Reading a Binding Surface on a Marinobacter DUF4019 Protein, One Substitution at a Time

The surface covered by the binder is mixed. One part is an exposed strand edge, whose backbone can pair with a strand of the binder. Beside it lie oily side chains, a helix carrying positive charge, and a loop rich in acidic residues. The target is a DUF4019 domain-containing protein from Marinobacter. Every structure and outcome here is computed, not measured in a laboratory.

The binder is a small protein of 86 residues: two strands, then two helices. Each mutant is compared with the parent sequence, meaning the best design so far. Before reading each prediction, try making your own.

Target sequence: MGRYTTILAGLTASLLSLTVCADSLPDRMAISEKTQAFMSAARSGDIAGAYERLKPVLGVEASPYEESARNAVAYFKRVTDKVGEPIAVSRVRTDVIAEDFTREIWLEKFEAAAIAWTFTFYQPHRNGWKLVGISYSTELDDLYQPLTAPD

Starting binder, the first parent sequence: QDDDDRIRHVVSVELFLSRDGGPLAVPARFETDDPEDARDFRRQSRRIQRAFLRAAAGTDDPEELRRAFERFYERMSRLLRRAERQ

Backbone model:
Amino acid sequence: MGRYTTILAGLTASLLSLTVCADSLPDRMAISEKTQAFMSAARSGDIAGAYERLKPVLGVEASPYEESARNAVAYFKRVTDKVGEPIAVSRVRTDVIAEDFTREIWLEKFEAAAIAWTFTFYQPHRNGWKLVGISYSTELDDLYQPLTAPD
Amino acid sequence: QDDDDRIRHVVSVELFLSRDGGPLAVPARFETDDPEDARDFRRQSRRIQRAFLRAAAGTDDPEELRRAFERFYERMSRLLRRAERQ
Repeated sequence: MGRYTTILAGLTASLLSLTVCADSLPDRMAISEKTQAFMSAARSGDIAGAYERLKPVLGVEASPYEESARNAVAYFKRVTDKVGEPIAVSRVRTDVIAEDFTREIWLEKFEAAAIAWTFTFYQPHRNGWKLVGISYSTELDDLYQPLTAPD
Repeated sequence: QDDDDRIRHVVSVELFLSRDGGPLAVPARFETDDPEDARDFRRQSRRIQRAFLRAAAGTDDPEELRRAFERFYERMSRLLRRAERQ
């Protein structure tokens, strides 16, 4: 007959819950690696997986980011149904804004369409880059008009 | 242009930030069949983004930056609501 050992699993579970913290990225090279991973997944048609690659660097509850991901999945499914799978992705430009923001602008190419992706990172303190913006657009002016340029 | 074979136009400008009282998300995603509506939304969103950038570049005060983000959030939210009524 085995012995019953009562273990305070509740305290252990509580301590594990306290370890849920957002990551941050130390520099622009780390940013570039994450956006490359995002765009490589997007290139393969895996939009949900792409969003998962950047999710750990959000500094807030992930629910609005997950909603954004679901909307993108639905939209890009309709895109691929009409114009086929992506044929290429490329980083077009990196913009540094007031040393506190980094934006990467990417092109996603399809046979009969093009979509621009923009990633915005912010560091409230040095070496602590967090994702604060993601966008995609059929309006392509961002590929060649920096946001700071006059109209 | 051929309506049935074209992808829908989209402009997504989404930000995810913290502020007092919880997370702040700007869900400015607009999808339309009308290319003029997409261009108009993009034009207005660029003006709002540019106003934020000018405010951010003009200060090193964290409180002023936070307020600039809040104004950006409010203006983008109003823009999206107007666009979605179309």

1. What happens when a charge replaces an oily side chain on the binder's first strand? The substitution is Leu17Lys. In the parent sequence, Leu17 lightly touches the target's Val60.
Prediction: the mutant is far less likely to bind, by the model, and the parent sequence stays. No reliable placement on the target emerges, so there are no new contacts to read. Lysine's charge probably suits these oily surroundings poorly.

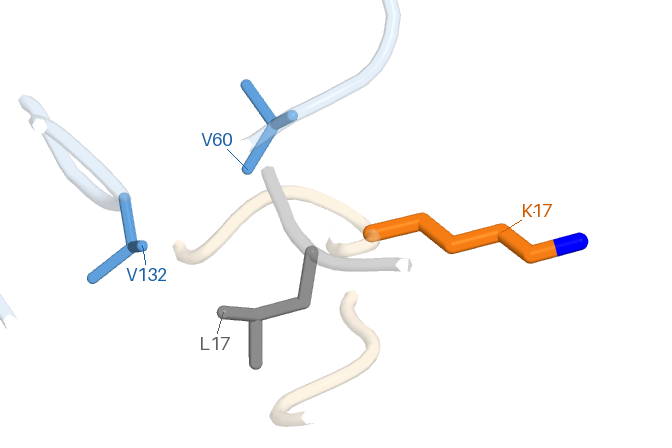
Close-up of Leu17Lys with the target's Val60 and Val132; the old side chain is gray, the new one orange and the target's residues blue. Throughout, dashed lines are the polar contacts of just the one model drawn; some don't hold up in repeat predictions, and the text doesn't count them.

2. Can proline stand in for an acid on the second strand? The substitution is Glu31Pro. Glu31 lies against the target's Tyr75 and forms a salt bridge with its Arg78.
Prediction: the substitution is predicted to weaken binding by a large margin, so it is dropped. Again the model finds no dependable pose. A likely reason is that proline has no negative charge to offer Arg78.

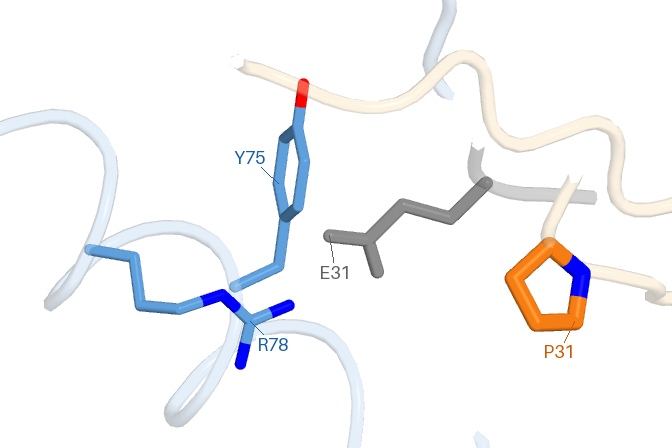
Close-up of Glu31Pro with the target's Tyr75 and Arg78.

3. How do two substitutions, Leu15Met and Arg42Leu, fare together? Leu15, on the first strand, grazes the target's Val132 and Gly133. Arg42, on the first helix, contacts Glu139 and Asp141 of the target and forms salt bridges with Asp141 and Asp142.
Prediction: the mutant is superior by the score, and by a wide margin; it becomes the parent sequence. Met15 now rests on Val132, while Leu42 still touches Glu139 and Asp141 without the salt bridges. The contacts don't explain so large a gain, and the two substitutions can't be separated.

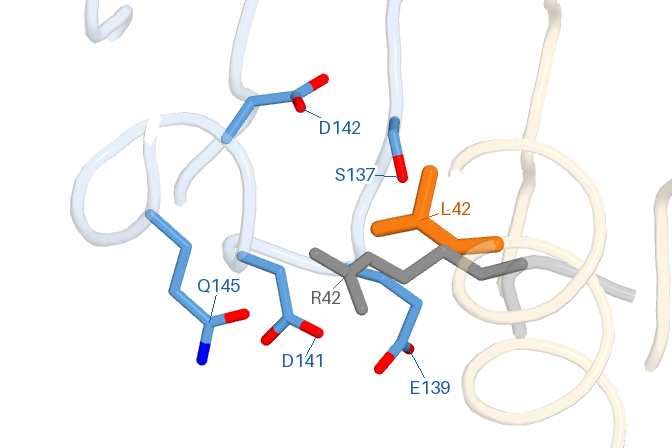
Close-up of Arg42Leu with the target's Glu139, Asp141 and Asp142 among the residues drawn.

4. What do Arg8Pro, in the loop before the first strand, and Ala56Leu, on the first helix, do together? Arg8 makes a hydrogen bond to the target's Tyr75 through its own backbone, and Ala56 sits against the target's Phe101.
Prediction: this pair is predicted to impair binding, and the parent sequence is kept. Pro8 keeps its backbone bond and Leu56 still meets Phe101. Elsewhere, Val10 loses contact with the target's Ser137 and Glu31 with its Tyr75, which may account for the loss. Neither substitution can be blamed alone.

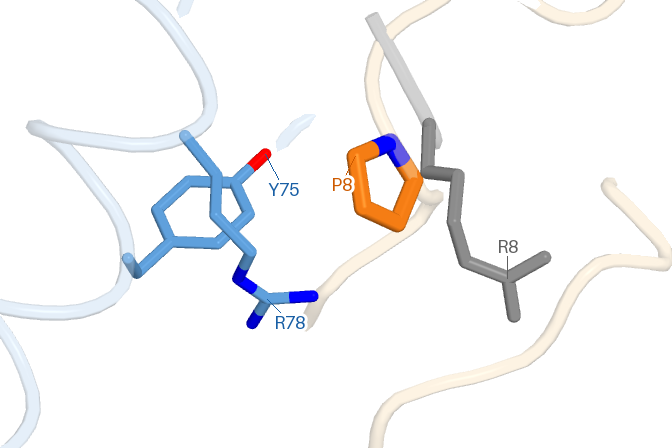
Close-up of Arg8Pro with the target's Tyr75 and Arg78.

5. Does the far end of the first helix need its positive charge? The substitution is Arg50Leu. In this parent sequence, the Arg50 side chain hydrogen-bonds to the backbone of the target's Leu147.
Prediction: the mutant is inferior by the score and is not carried forward. Leu50 lies against Leu147 instead. An oily side chain can't replace the lost hydrogen bond, which is a plausible cause.

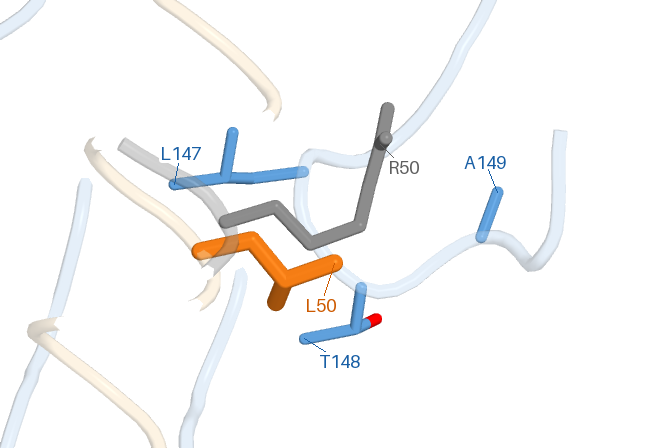
Close-up of Arg50Leu with the target's Leu147, Thr148 and Ala149.

6. What if four strand residues change at once: Glu14Ser, Pro23Gln, Pro27Asn and Arg29Leu? Glu14 hydrogen-bonds to the target's Ser68, and its backbone pairs with Ile134. Pro23 touches the target's Val60 and Glu61, while Pro27 has no steady contact. Arg29 lies on Asn71, hydrogen-bonds to Tyr136 and sits near the like-charged Arg78, all on the target.
Prediction: the mutant is more likely to bind, by the model, and becomes the parent sequence. Ser14 keeps both the Ser68 bond and the pairing. Gln23 adds a bond to the backbone of Glu61, Asn27 pairs with the target's Ala9 and bonds to the backbone of Pro64, and Leu29 pairs with Ile7. The added backbone pairing may help, but no single substitution earns the credit.

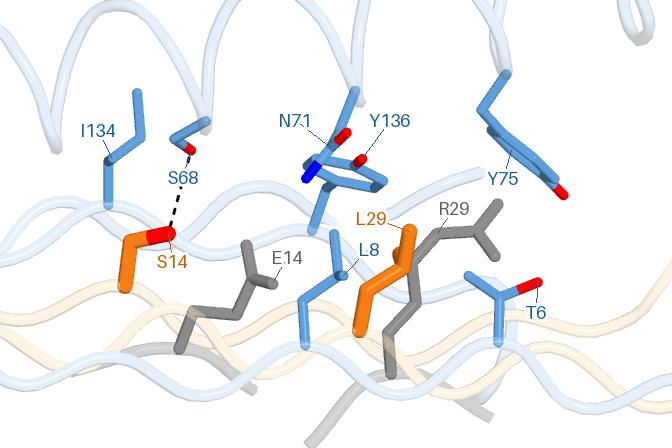
Close-up of Glu14Ser and Arg29Leu with the target's Ser68, Asn71, Ile134 and Tyr136 among the residues drawn.

7. Do Ile7Phe, Phe52Tyr, Glu84Ala and Gln86Ile together change the picture? The binder's Ile7 meets the target's Val79 and Val83. Phe52 grazes the target's Phe101, Glu84 touches the target's Ile7, and Gln86 has no steady contact.
Prediction: the mutant scores level with the parent sequence, which stays. Phe7 reaches the target's Val79, Ala113 and Thr138; Tyr52 loses its slight contact, Ala84 only grazes the target's Ile7, and Ile86 remains free. Position 7 swaps one oily side chain for another, which may be why little changes.

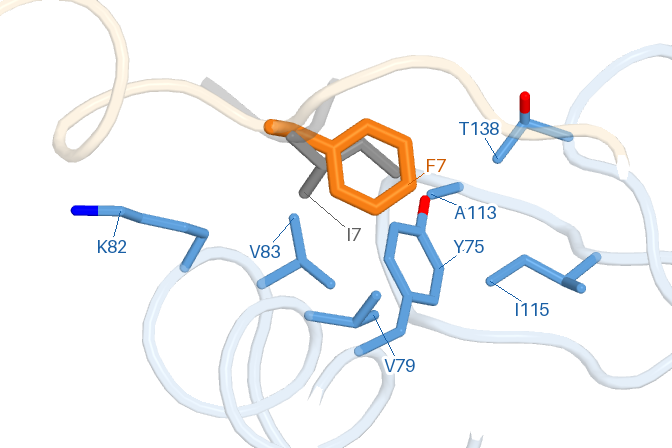
Close-up of Ile7Phe with the target's Val79, Val83, Ala113 and Thr138 among the residues drawn.

8. Would an acid on the first helix help beside a target arginine? The substitution is Gln49Glu, and Gln49 has only slight contact with the target's Arg103.
Prediction: binding is predicted to be neither stronger nor weaker, and the parent sequence holds. Glu49 does form a salt bridge with Arg103. Meanwhile the binder's Arg46 trades its bond to the backbone of the target's Gln145 for one to Ser135, so gain and loss may offset each other.

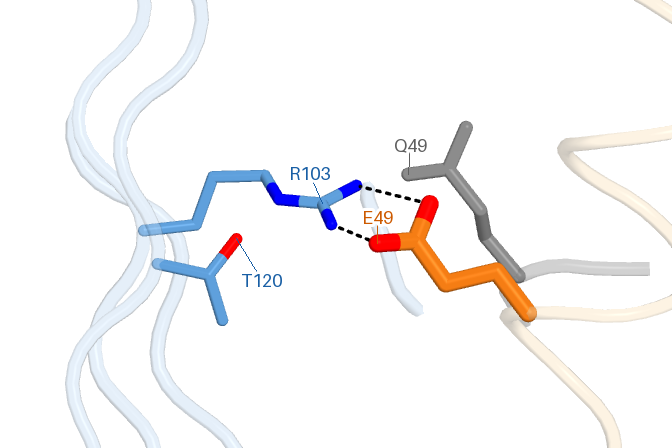
Close-up of Gln49Glu with the target's Arg103 and Thr120.

9. How well are two prolines, His9Pro and Gln23Pro, tolerated on the strands? His9 hydrogen-bonds to the target's Glu139. Gln23 touches Val60 and Glu61 of the target and bonds to the backbone of Glu61.
Prediction: the model sees no real difference, and the parent sequence remains. Pro9 only skims Thr138 and Glu139, and Pro23 only skims Val60. Proline's side chain can't form the lost hydrogen bonds, so these bonds may contribute little here.

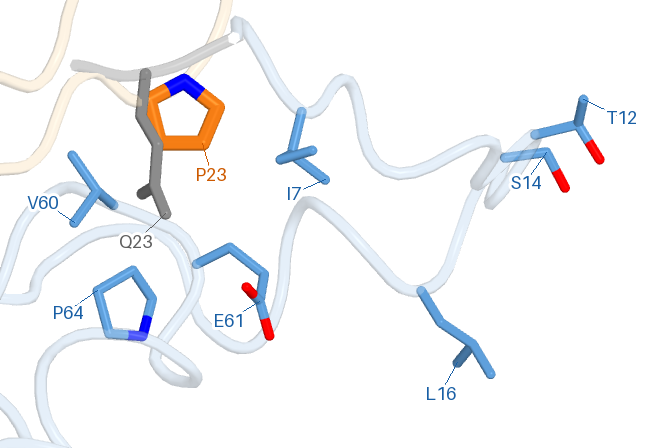
Close-up of Gln23Pro with the target's Val60, Glu61 and Pro64 among the residues drawn.

10. Does Arg50Leu behave the same way in the newer parent sequence? Here Arg50 rests on the target's Leu147, with no steady hydrogen bond.
Prediction: this time the mutant is about as likely to bind as its parent, which is retained. Leu50 just brushes Leu147. With no hydrogen bond to lose at this position, the substitution may cost less than it did before.

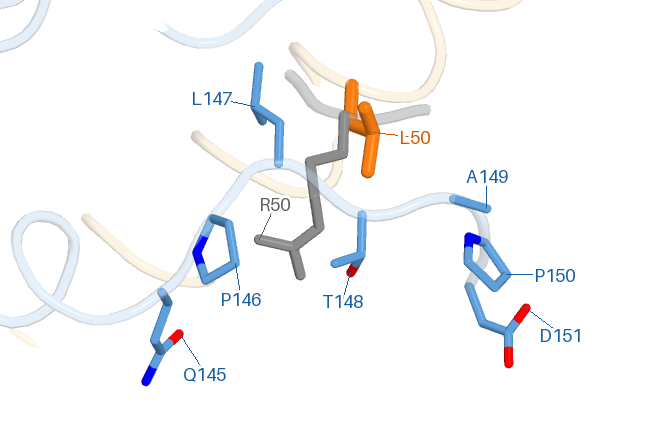
Close-up of Arg50Leu in the newer parent sequence, with the target's Leu147, Ala149 and Asp151 among the residues drawn.

11. What follows from His9Tyr and Ser12Gly on the first strand? His9 hydrogen-bonds to the target's Glu139. Ser12 lies on Tyr136, pairs with it through the backbone, and makes another backbone hydrogen bond to Ser135, both on the target.
Prediction: the pair is predicted to weaken binding and is set aside. Tyr9 only skims Thr138 and Glu139. Gly12 keeps the pairing but loses the Ser135 bond and its cover over Tyr136. Glycine has no side chain to lie there, a likely part of the cost, though the substitutions were tested together.

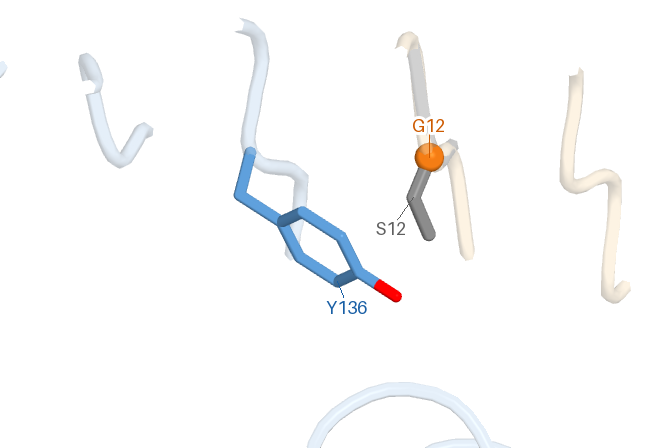
Close-up of Ser12Gly with the target's Tyr136.

12. Can polar residues take over in Phe30Ser and Arg50Gln? Phe30, on the second strand, covers the target's Thr5 and Ile7; Arg50 rests on its Leu147.
Prediction: the mutant is less likely to bind, by the model, so the parent sequence stands. Ser30 touches Thr5, Thr6 and Ile7 only lightly, and Gln50 has no steady contact. Serine is smaller and more polar than phenylalanine, which may explain part of the drop, but the pair isn't separated.

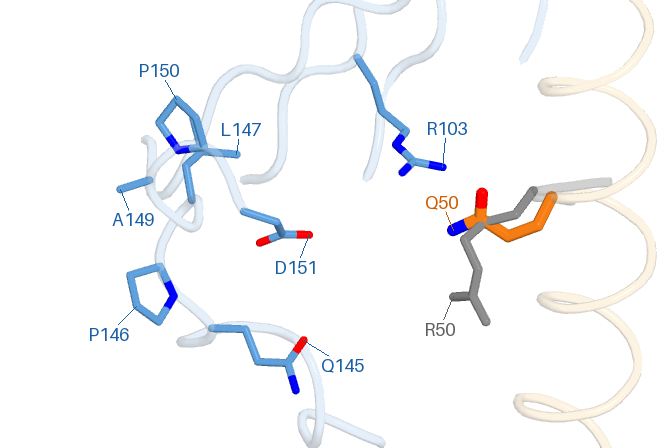
Close-up of Arg50Gln with the target's Leu147, Ala149 and Asp151 among the residues drawn.

13. Do Asp3Ile, near the binder's start, and Asp37Glu, on the first helix, matter? Asp3 has no steady contact, while Asp37 forms a salt bridge with the target's Arg3.
Prediction: the score barely moves, and the parent sequence is unchanged. Ile3 just grazes the target's Ala112, and Glu37 keeps the salt bridge. Keeping the negative charge at position 37 fits the level result.

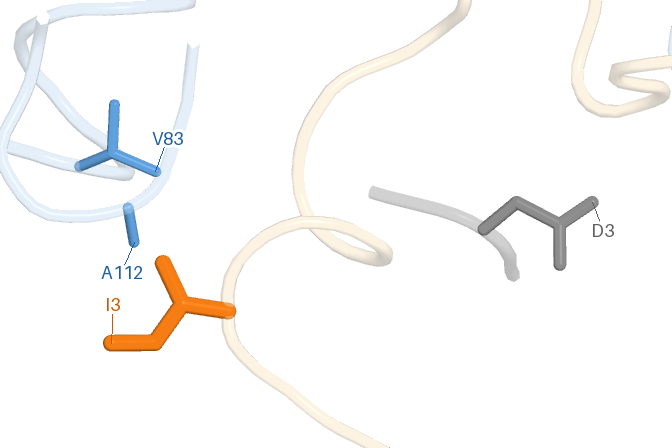
Close-up of Asp3Ile, the old binder laid onto the new pose, with the target's Val83 and Ala112.

14. Is a long, charged side chain needed near the acidic loop? The substitution is Arg46Asn. Arg46 touches the target's Asp142 and bonds to the backbone of Gln145, but sits near the like-charged Arg103.
Prediction: the mutant matches the parent sequence, which is kept. Asn46 hydrogen-bonds to Asp142 and rests on Leu147. Shedding a charge near Arg103 may balance the contacts lost.

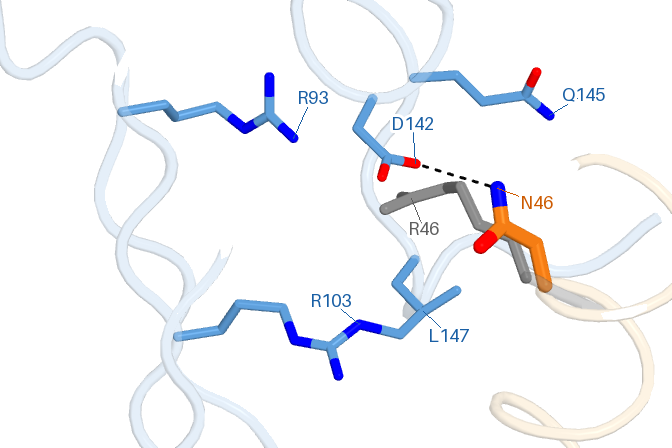
Close-up of Arg46Asn with the target's Arg103, Asp142, Gln145 and Leu147 among the residues drawn.

15. Position 3 again: what does Asp3Asn do, given that Asp3 has no steady contact?
Prediction: binding is expected to stay about the same, and the substitution isn't adopted. Yet Asn3 lies on the target's Ala113 and bonds to the backbone of Ala114, while the binder's Asp4 gains contacts with Ala112 and Val83. The contacts don't explain why these additions bring no gain.

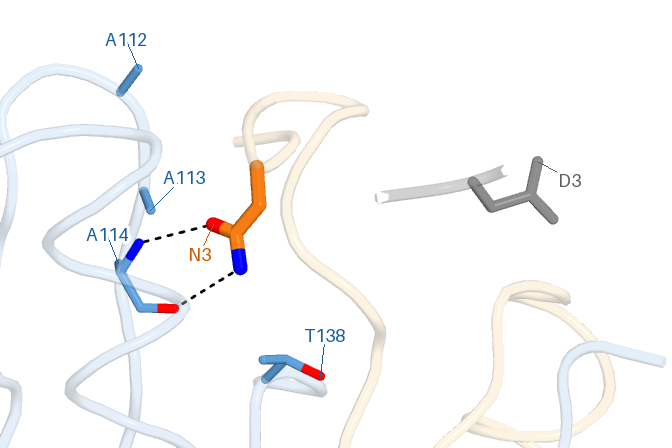
Close-up of Asp3Asn, the old binder laid onto the new pose, with the target's Ala112, Ala113 and Ala114 among the residues drawn.

16. Are smaller side chains enough in Ser12Ala and Gln23Ser? Ser12 covers and pairs with the target's Tyr136 and bonds to Ser135 through its backbone. Gln23 touches Val60 and Glu61 and bonds to the backbone of Glu61.
Prediction: the mutant is on a par with the parent sequence, which stays in place. Ala12 keeps its cover and pairing on Tyr136 but loses the Ser135 bond; Ser23 keeps only Val60. Alanine still offers a small side chain to Tyr136, which may be enough.

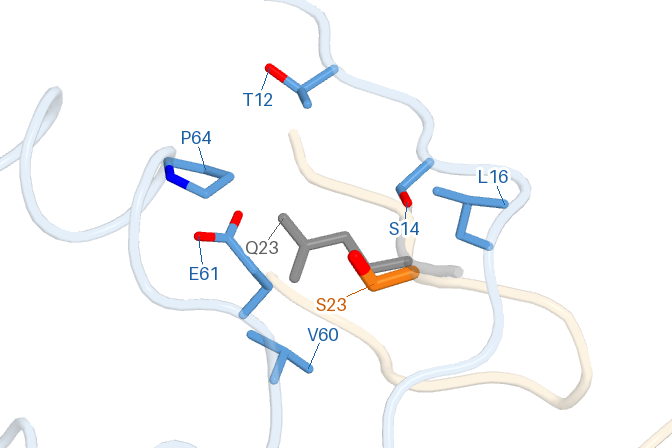
Close-up of Gln23Ser with the target's Val60, Glu61 and Pro64 among the residues drawn.

17. What does a slightly larger oily residue do on the first helix? The substitution is Ala56Val, and Ala56 touches the target's Phe101.
Prediction: the mutant is predicted to improve binding and becomes the parent sequence. Val56 reaches both Phe101 and Tyr122 of the target. The whole pose also shifts, so the added oily contact is only a probable reason.

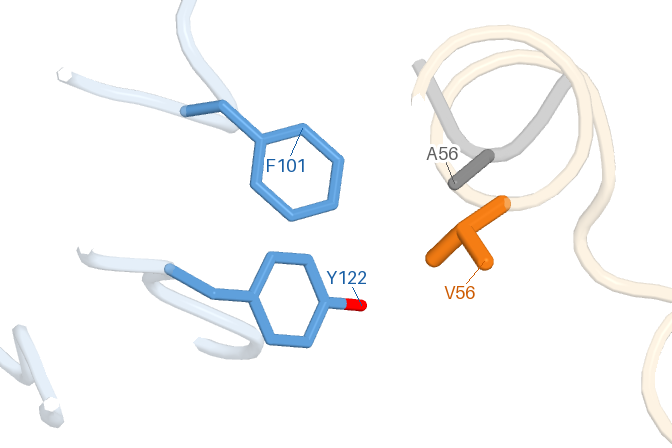
Close-up of Ala56Val with the target's Phe101 and Tyr122.

The best design overall is this last mutant. It carries Glu14Ser, Leu15Met, Pro23Gln, Pro27Asn, Arg29Leu, Arg42Leu and Ala56Val, and by the model it is far more likely to bind than the starting design.

Final binder: QDDDDRIRHVVSVSMFLSRDGGQLAVNALFETDDPEDARDFLRQSRRIQRAFLRAVAGTDDPEELRRAFERFYERMSRLLRRAERQ

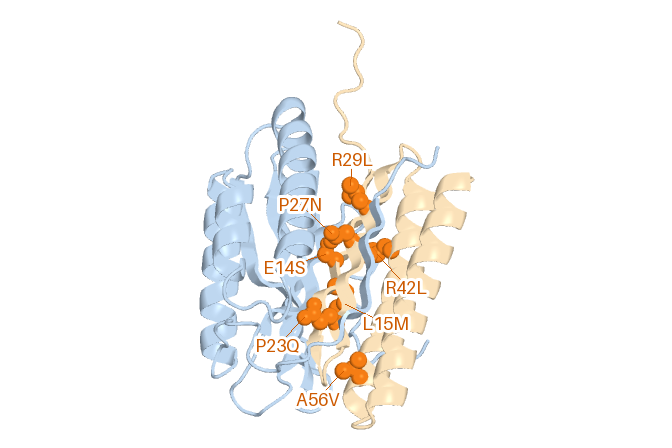
The whole final complex, with the target pale blue, the binder pale orange, and the side chains that differ from the start shown as orange spheres.

What this target wants from a binder, as far as the predictions go, is a first strand that pairs with the target's backbone from Val132 to Thr138. Position 12 favors a small side chain over none: serine and alanine score level, while glycine appears in a weaker pair. Position 17 should stay oily, since lysine there is strongly disfavored. On the second strand, the predictions favor an acid at position 31 to meet the target's Arg78, and probably an aromatic at position 30.

On the first helix, valine at position 56 is favored against Phe101 and Tyr122. Leucine at 42 belongs to a strongly favored pair, despite its acidic neighbors. Arginine at 50 is a sensible default, because replacements score level at best. Position 46 accepts arginine or asparagine.

Positions 3, 9, 23 and 49 look tolerant in several of these tests, so a new hydrogen bond or salt bridge there doesn't guarantee a better prediction. Above all, avoid placing a charge in the oily patch at position 17, or proline where position 31 needs its acid.